# Mutating a minibinder against an Smr domain-containing protein

Target, the Smr domain-containing protein from Choreotrichia: MEIHELQRKIEQNRSKTSEFVFNSRNTEKSVNVMIDLHGLTKVEALRVTRTRLQMTQDGLTAGSINPNAGDNKNHFFKIVAGAGNHSGVRGAVLKPAVEKMLIENNYEHYANMQHGVFLVRLRK

Starting binder: MDENKPRHYEIDLDDEDEPEKVMKFVIENFPDDPDIVRSAAYAFVMMDPKGKKKYEKAMKIVEEYEARRRQ

Structure prediction before any mutation:
Amino acid sequence: MEIHELQRKIEQNRSKTSEFVFNSRNTEKSVNVMIDLHGLTKVEALRVTRTRLQMTQDGLTAGSINPNAGDNKNHFFKIVAGAGNHSGVRGAVLKPAVEKMLIENNYEHYANMQHGVFLVRLRK
Amino acid sequence: MDENKPRHYEIDLDDEDEPEKVMKFVIENFPDDPDIVRSAAYAFVMMDPKGKKKYEKAMKIVEEYEARRRQ
Repeated sequence: MEIHELQRKIEQNRSKTSEFVFNSRNTEKSVNVMIDLHGLTKVEALRVTRTRLQMTQDGLTAGSINPNAGDNKNHFFKIVAGAGNHSGVRGAVLKPAVEKMLIENNYEHYANMQHGVFLVRLRK
Repeated sequence: MDENKPRHYEIDLDDEDEPEKVMKFVIENFPDDPDIVRSAAYAFVMMDPKGKKKYEKAMKIVEEYEARRRQ
């Protein structure tokens, strides 16, 4: 009984985690609000992040995406690059690469380099 | 060229005074954009799962700013 219930909880938690991660990465709703770069190479991470930001801005401009800041104007897009190197081979490289890309492309953003999180502000 | 307006801010999520610092920075640089000022407070909860208290501090400053604009 105890071992069987533990196995069921492990399977349930794994399935729930996999579904959450999949939906966060592959749903149209999550595509427009955040991206998790864990496990990606620098080249892959920059390519997908630029694409997502451009697609989101285009959707805001066209009116097919509603701004999420409650003012019908500002839209936040969250980028998770990771805090250190144990979440991927290139985690310590991703943080400065993402920051450089945001600055070079004139994206308004907040940055926390210790946690490797960026919050980009796009406008309709 | 909009290089005279800052485009980014490094938030120190471990500093208890960070709400006051962020809001001072945003109000000084964007005094006529109430949407930018209000949205800055949301950064504390969007970037940090422990950010509710800092968000509340920032929102108090936002409300004071918004009240001043109405006078």

All structures and changes in binding described here are computed, and none has been checked by experiment.

## Step 1: S39->A/M47->F

Binder S39 rests on target F76, while binder M47 lies against target Y110, A111, V117, F118 and L119. What do alanine and phenylalanine do here?

Prediction: The variant ranks far lower than the start, with no reliable bound pose. Either mutation could be responsible.

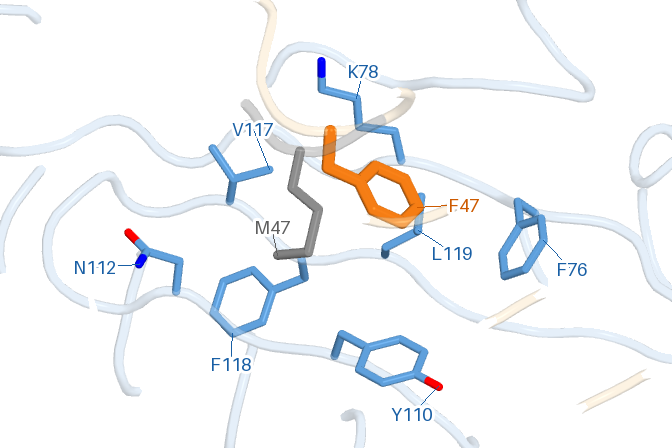
M47->F overlaid on the earlier pose near target Y110, V117 and L119, with old side chains gray, new ones orange and target residues blue. The close-ups each come from a single predicted structure, whose polar contacts are dashed; the text counts only contacts that most of the models share.

## Step 2: E10->V

E10, on the binder's strand, packs against target M113 and sits near target E99. How does valine compare?

Prediction: It scores above the start and becomes the incumbent. V10 only grazes target A111 and M113, so the benefit probably comes from removing repulsion with E99. Valine also suits strands.

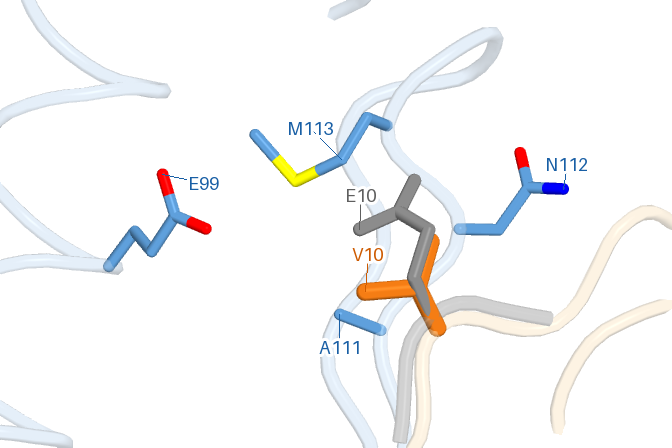
E10->V near target E99 and M113.

## Step 3: S39->G/Y42->R

In the binder's second helix, S39 meets target F76 and Y42 meets target A69. What follows from glycine and arginine?

Prediction: A large loss, without a dependable pose. Glycine may weaken the helix, but its effect cannot be separated from the arginine's.

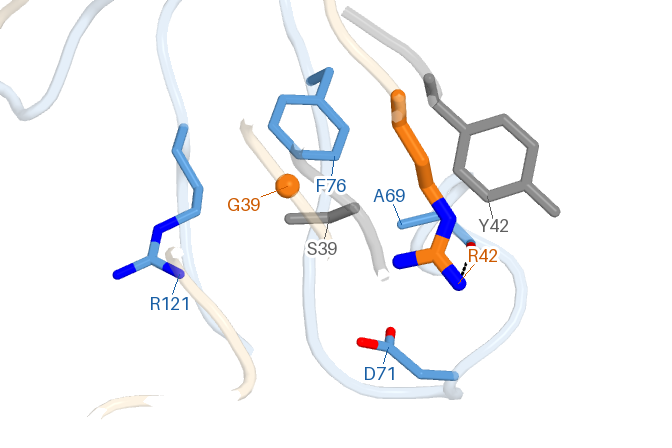
Y42->R/S39->G near target A69 and F76.

## Step 4: M1->V/I36->V/A40->E/A43->R

Binder M1 has no lasting contact, and I36 leans on target R121 and R123. Binder A40 brushes target Y110, and A43 packs against it. How does this combination fare?

Prediction: It ranks far below the incumbent, and its placement is uncertain. Long, charged side chains may fit poorly where alanines face the Y110 ring.

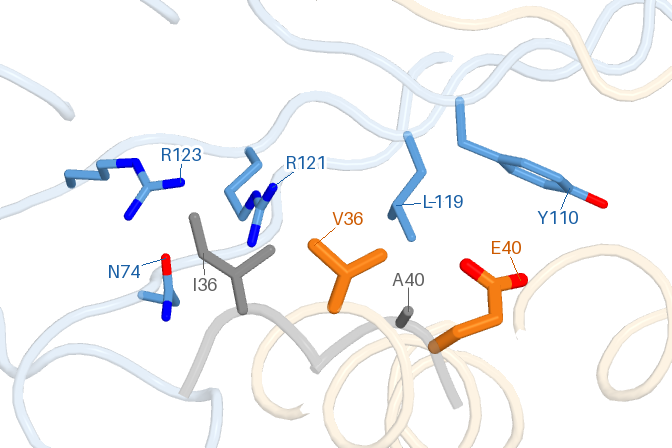
I36->V/A40->E near target Y110, R121 and R123.

## Step 5: S39->A

Binder S39 sits against target F76. What happens when only its hydroxyl is removed?

Prediction: The design scores far lower and has no trustworthy pose. This mutation could by itself account for step 1. The hydroxyl seems to matter, although packing against F76 does not explain why.

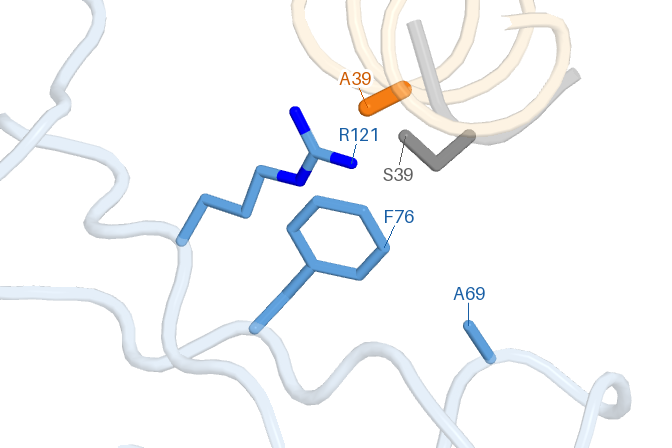
S39->A near target F76.

## Step 6: V22->A/F30->W/A43->S/M47->L

Binder V22 and F30 skim target Y110 and R121, respectively. Binder A43 packs on target Y110, and M47 spans target Y110, A111, N112, V117 and L119. What is the effect of changing all four?

Prediction: Another large loss, with no settled pose. Polar serine or branched leucine may suit this largely nonpolar patch poorly, or the other mutations may disturb the binder's fold.

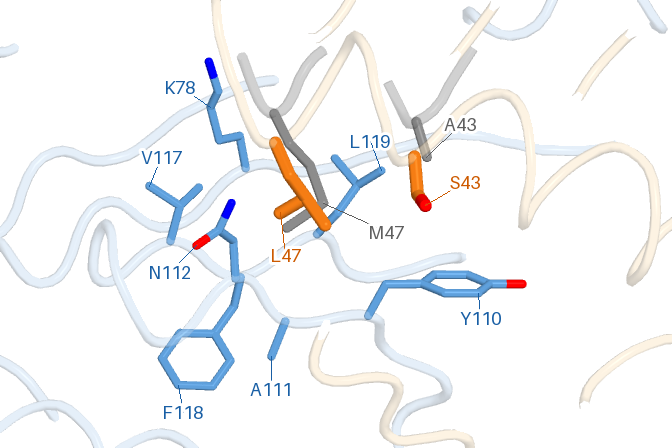
M47->L/A43->S near target Y110, V117 and L119.

## Step 7: R7->A/Y9->W/V10->F/A40->G

Binder R7 touches target N106 and pairs with the H109 backbone. Binder Y9 pairs with target H109 and A111 and rests on Y110, while binder V10 and A40 make only glancing contacts. Where does this set rank?

Prediction: Far lower, with no credible docking arrangement. Larger rings might crowd the paired strands, and glycine might loosen the helix.

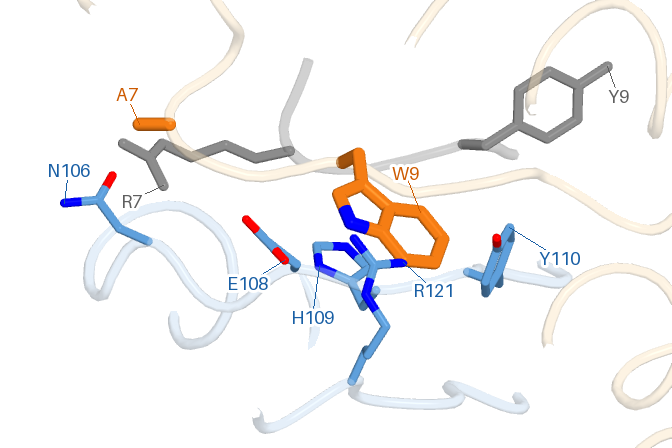
Y9->W/R7->A overlaid on the earlier pose near target N106, H109 and Y110.

## Step 8: R7->N/V22->Y/D33->E/S39->V

Binder R7 contacts target N106 and H109, and V22 grazes target Y110. Binder D33 forms salt bridges to target K73 and R123, and S39 meets target F76. What do these replacements bring?

Prediction: The variant scores far below the incumbent, its pose unresolved. Given step 5, losing S39 is a likely contributor.

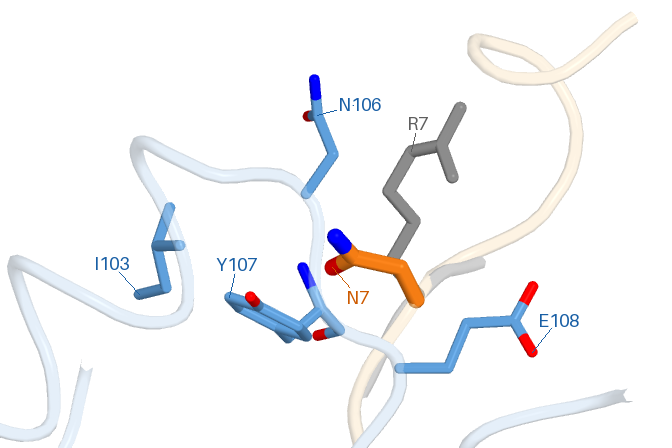
R7->N overlaid on the earlier pose near target N106 and E108.

## Step 9: L13->A/D14->W

In the loop after the binder's strand, L13 packs on target N112 and D14 hydrogen-bonds to target Q114. How do alanine and tryptophan fare?

Prediction: A large loss, and no reliable pose emerges. Giving up both the leucine's bulk and the aspartate's hydrogen bond may unsettle this loop.

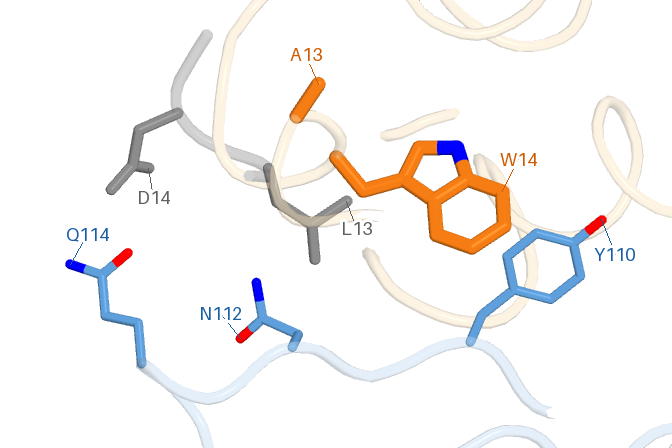
D14->W/L13->A overlaid on the earlier pose near target N112 and Q114.

## Step 10: I11->V/I36->R/Y42->R/M47->F

Binder I11 contacts target Y110, A111 and N112, and I36 rests on target R121 and R123. Binder Y42 meets target A69, while M47 covers the target's patch around V117 and L119. What do these mutations do together?

Prediction: The design ranks higher, and all four carry forward. V11 keeps the backbone pairing with target A111. R36 gains a salt bridge to target E108, despite lying near the like-charged R121, and R42 still packs on A69. F47 retains methionine's packing partners and adds a backbone hydrogen bond to target K78.

No single mutation can take the credit. Still, F47 and R42 are tolerated here, which points toward position 39 in steps 1 and 3.

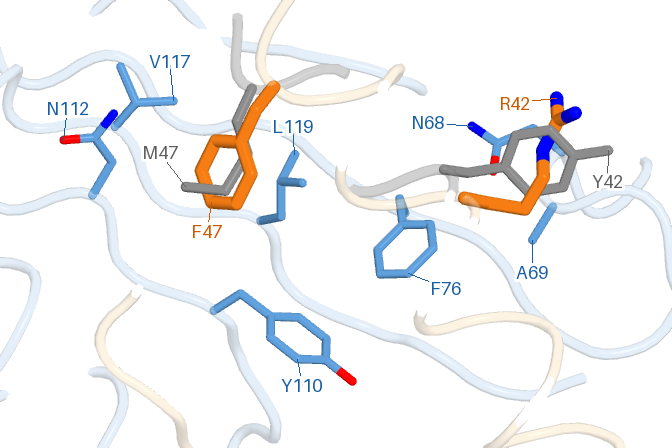
M47->F/Y42->R near target A69, Y110, V117 and L119.

## Step 11: R7->H/Y9->I/D14->E/D35->G

Binder R7 and Y9 pair with the target's strand, and R7 also hydrogen-bonds to the target's N106 backbone. Binder D14 brushes target Q114, while D35 forms a salt bridge with target K73 and bonds to N74. How does the ranking respond?

Prediction: It is essentially unchanged, and the incumbent stays. H7 and I9 preserve the pairing, and I9 still packs on target Y110. The N106 hydrogen bond and the bonds at position 35 disappear, so they may be dispensable, or their loss may be offset.

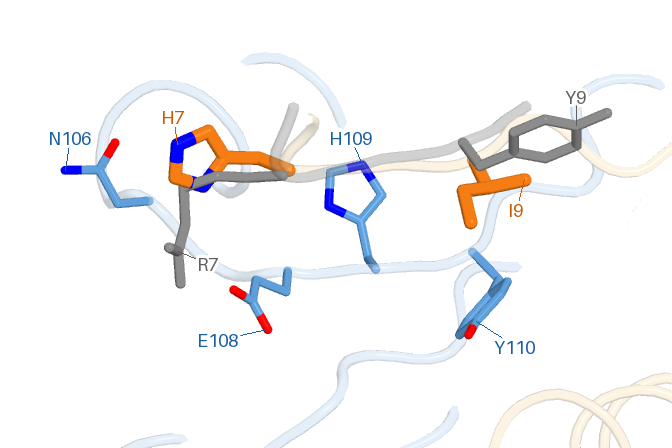
R7->H/Y9->I near target N106, H109 and Y110.

## Step 12: R7->Q/V26->I

Binder R7 packs on and hydrogen-bonds to target N106, while V26 only skims target Y110. What do glutamine and isoleucine change?

Prediction: The pair scores below the incumbent. I26 now packs on Y110, and Q7 keeps its pairing with target H109 but leaves N106. That lost packing may matter, or the larger I26 may strain the binder's core.

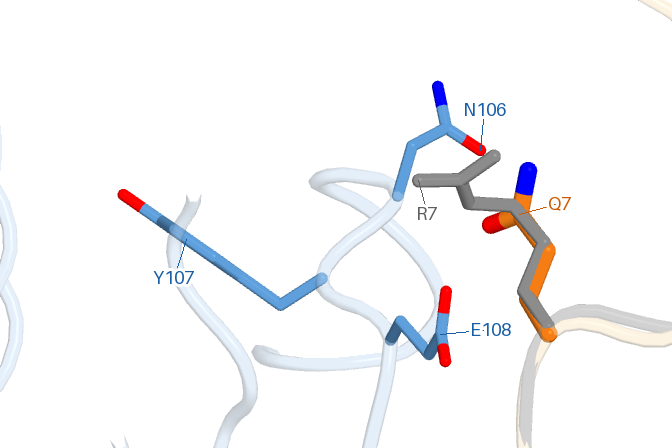
R7->Q near target N106 and E108.

## Step 13: Y9->V/D35->T/A43->V/M46->Y

Binder Y9 and A43 rest on target Y110, and D35 pairs its charge with target K73. Binder M46 packs against target N68, F76 and L119. How does this group compare?

Prediction: It ranks far lower, even though V43 reaches target F76 and L119 as well as Y110. V9 keeps the strand pairing, T35 loses the salt bridge and Y46 loses N68. A rigid ring may fit worse than flexible methionine, though the cause is not isolated.

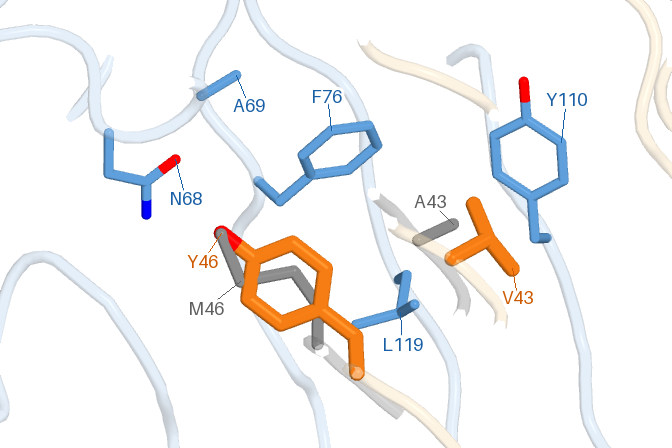
M46->Y/A43->V near target N68, F76, Y110 and L119.

## Step 14: R7->L/L13->I

Binder R7 engages target N106 and H109, and L13 lightly touches target N112. What comes of leucine and isoleucine here?

Prediction: A large loss. L7 trades N106 for target E108 and Y110, and I13 meets target H115. Binder V11 stops packing on Y110 and N112, suggesting that the strand and loop sit less snugly.

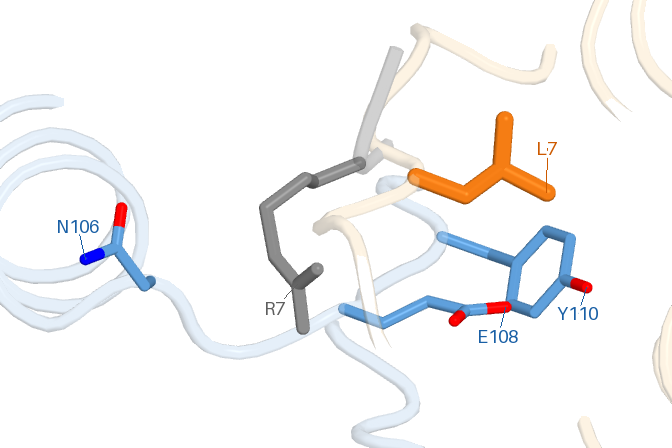
R7->L near target N106, E108 and Y110.

## Step 15: R7->M/V10->W/L13->A/A40->G

Binder R7 contacts target N106 and H109. Binder V10, L13 and A40 lightly touch target M113, N112 and Y110, respectively. Where do these substitutions leave the design?

Prediction: It scores far below the incumbent and lacks a convincing pose. L13->A and A40->G both appeared in earlier losses, perhaps because these residues support the binder's own shape.

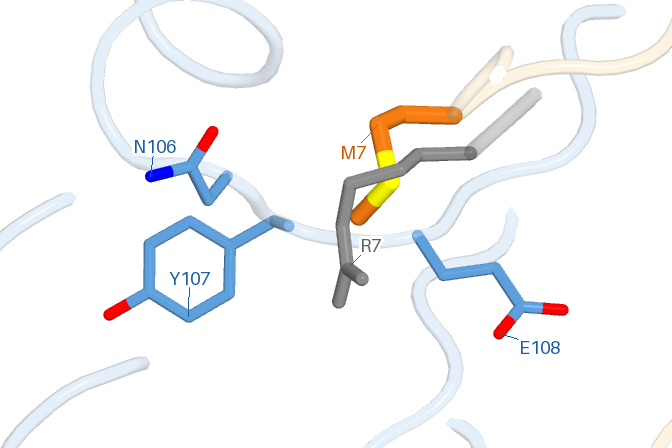
R7->M near target N106 and E108.

## Step 16: R36->H/A43->V

Binder R36 forms a salt bridge with target E108 but lies near the positive R121. Binder A43 packs on target Y110. What do histidine and valine offer?

Prediction: A gain, making this the new incumbent. H36 hydrogen-bonds to target Y110 and R121, and binder D33 moves its salt bridge from target R123 to R121. V43 packs on target F76, Y110 and L119. Less repulsion and fuller packing plausibly both help, although V43 also featured in the loss at step 13.

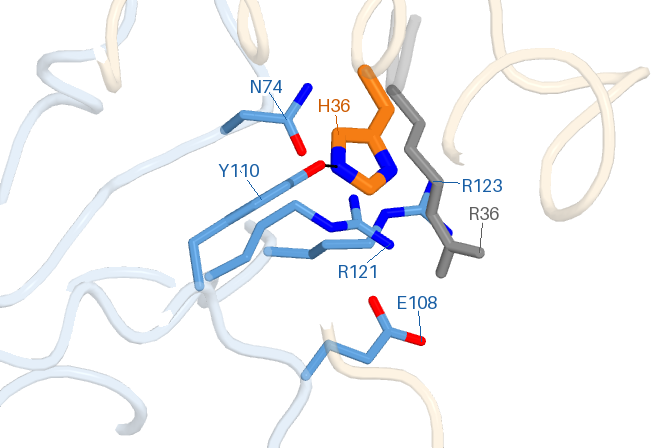
R36->H near target E108, Y110 and R121.

## The resulting design

The best design carries E10->V/I11->V/I36->H/Y42->R/A43->V/M47->F. It ranks far higher than the start, with a confidently modelled interface.

Its sequence: MDENKPRHYVVDLDDEDEPEKVMKFVIENFPDDPDHVRSAARVFVMFDPKGKKKYEKAMKIVEEYEARRRQ

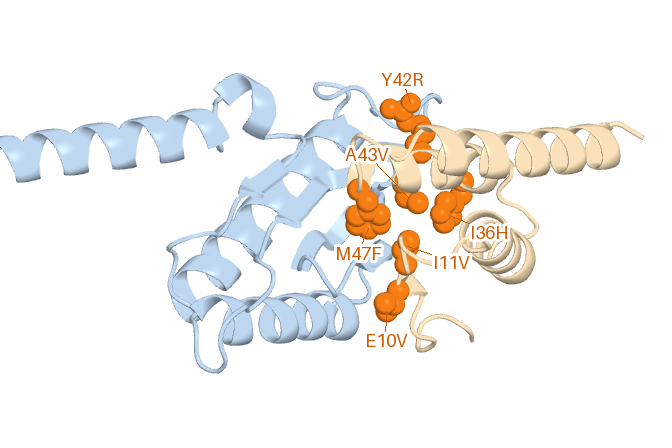
The whole final complex, with the target pale blue, the binder pale orange and side chains that differ from the start as orange spheres.

## What this target wants

The predictions favor a binder that pairs a strand with the target and lays a helix across the neighboring surface. Binder R7, Y9 and V11 make backbone hydrogen bonds to target H109 and A111, while binder H8 packs on target I103 and H109. Position 10, near target E99, does better with valine than with an acid.

On the helix, the favored set is nonpolar V43, M46 and F47, covering target F76, Y110, V117 and L119. At the polar rim, binder H36 and D33 offer hydrogen bonding and an opposite charge to target R121, while binder R7 and R42 reach target E108 and the N68 backbone. Most of these preferences come from combined mutations.

The clearest predicted warning is to keep binder S39, since even alanine alone brings a large loss. More tentatively, avoid replacing binder L13 or A40, placing large rings at 10 or 46, or putting polar residues at 43. Each of these appears only in losing combinations.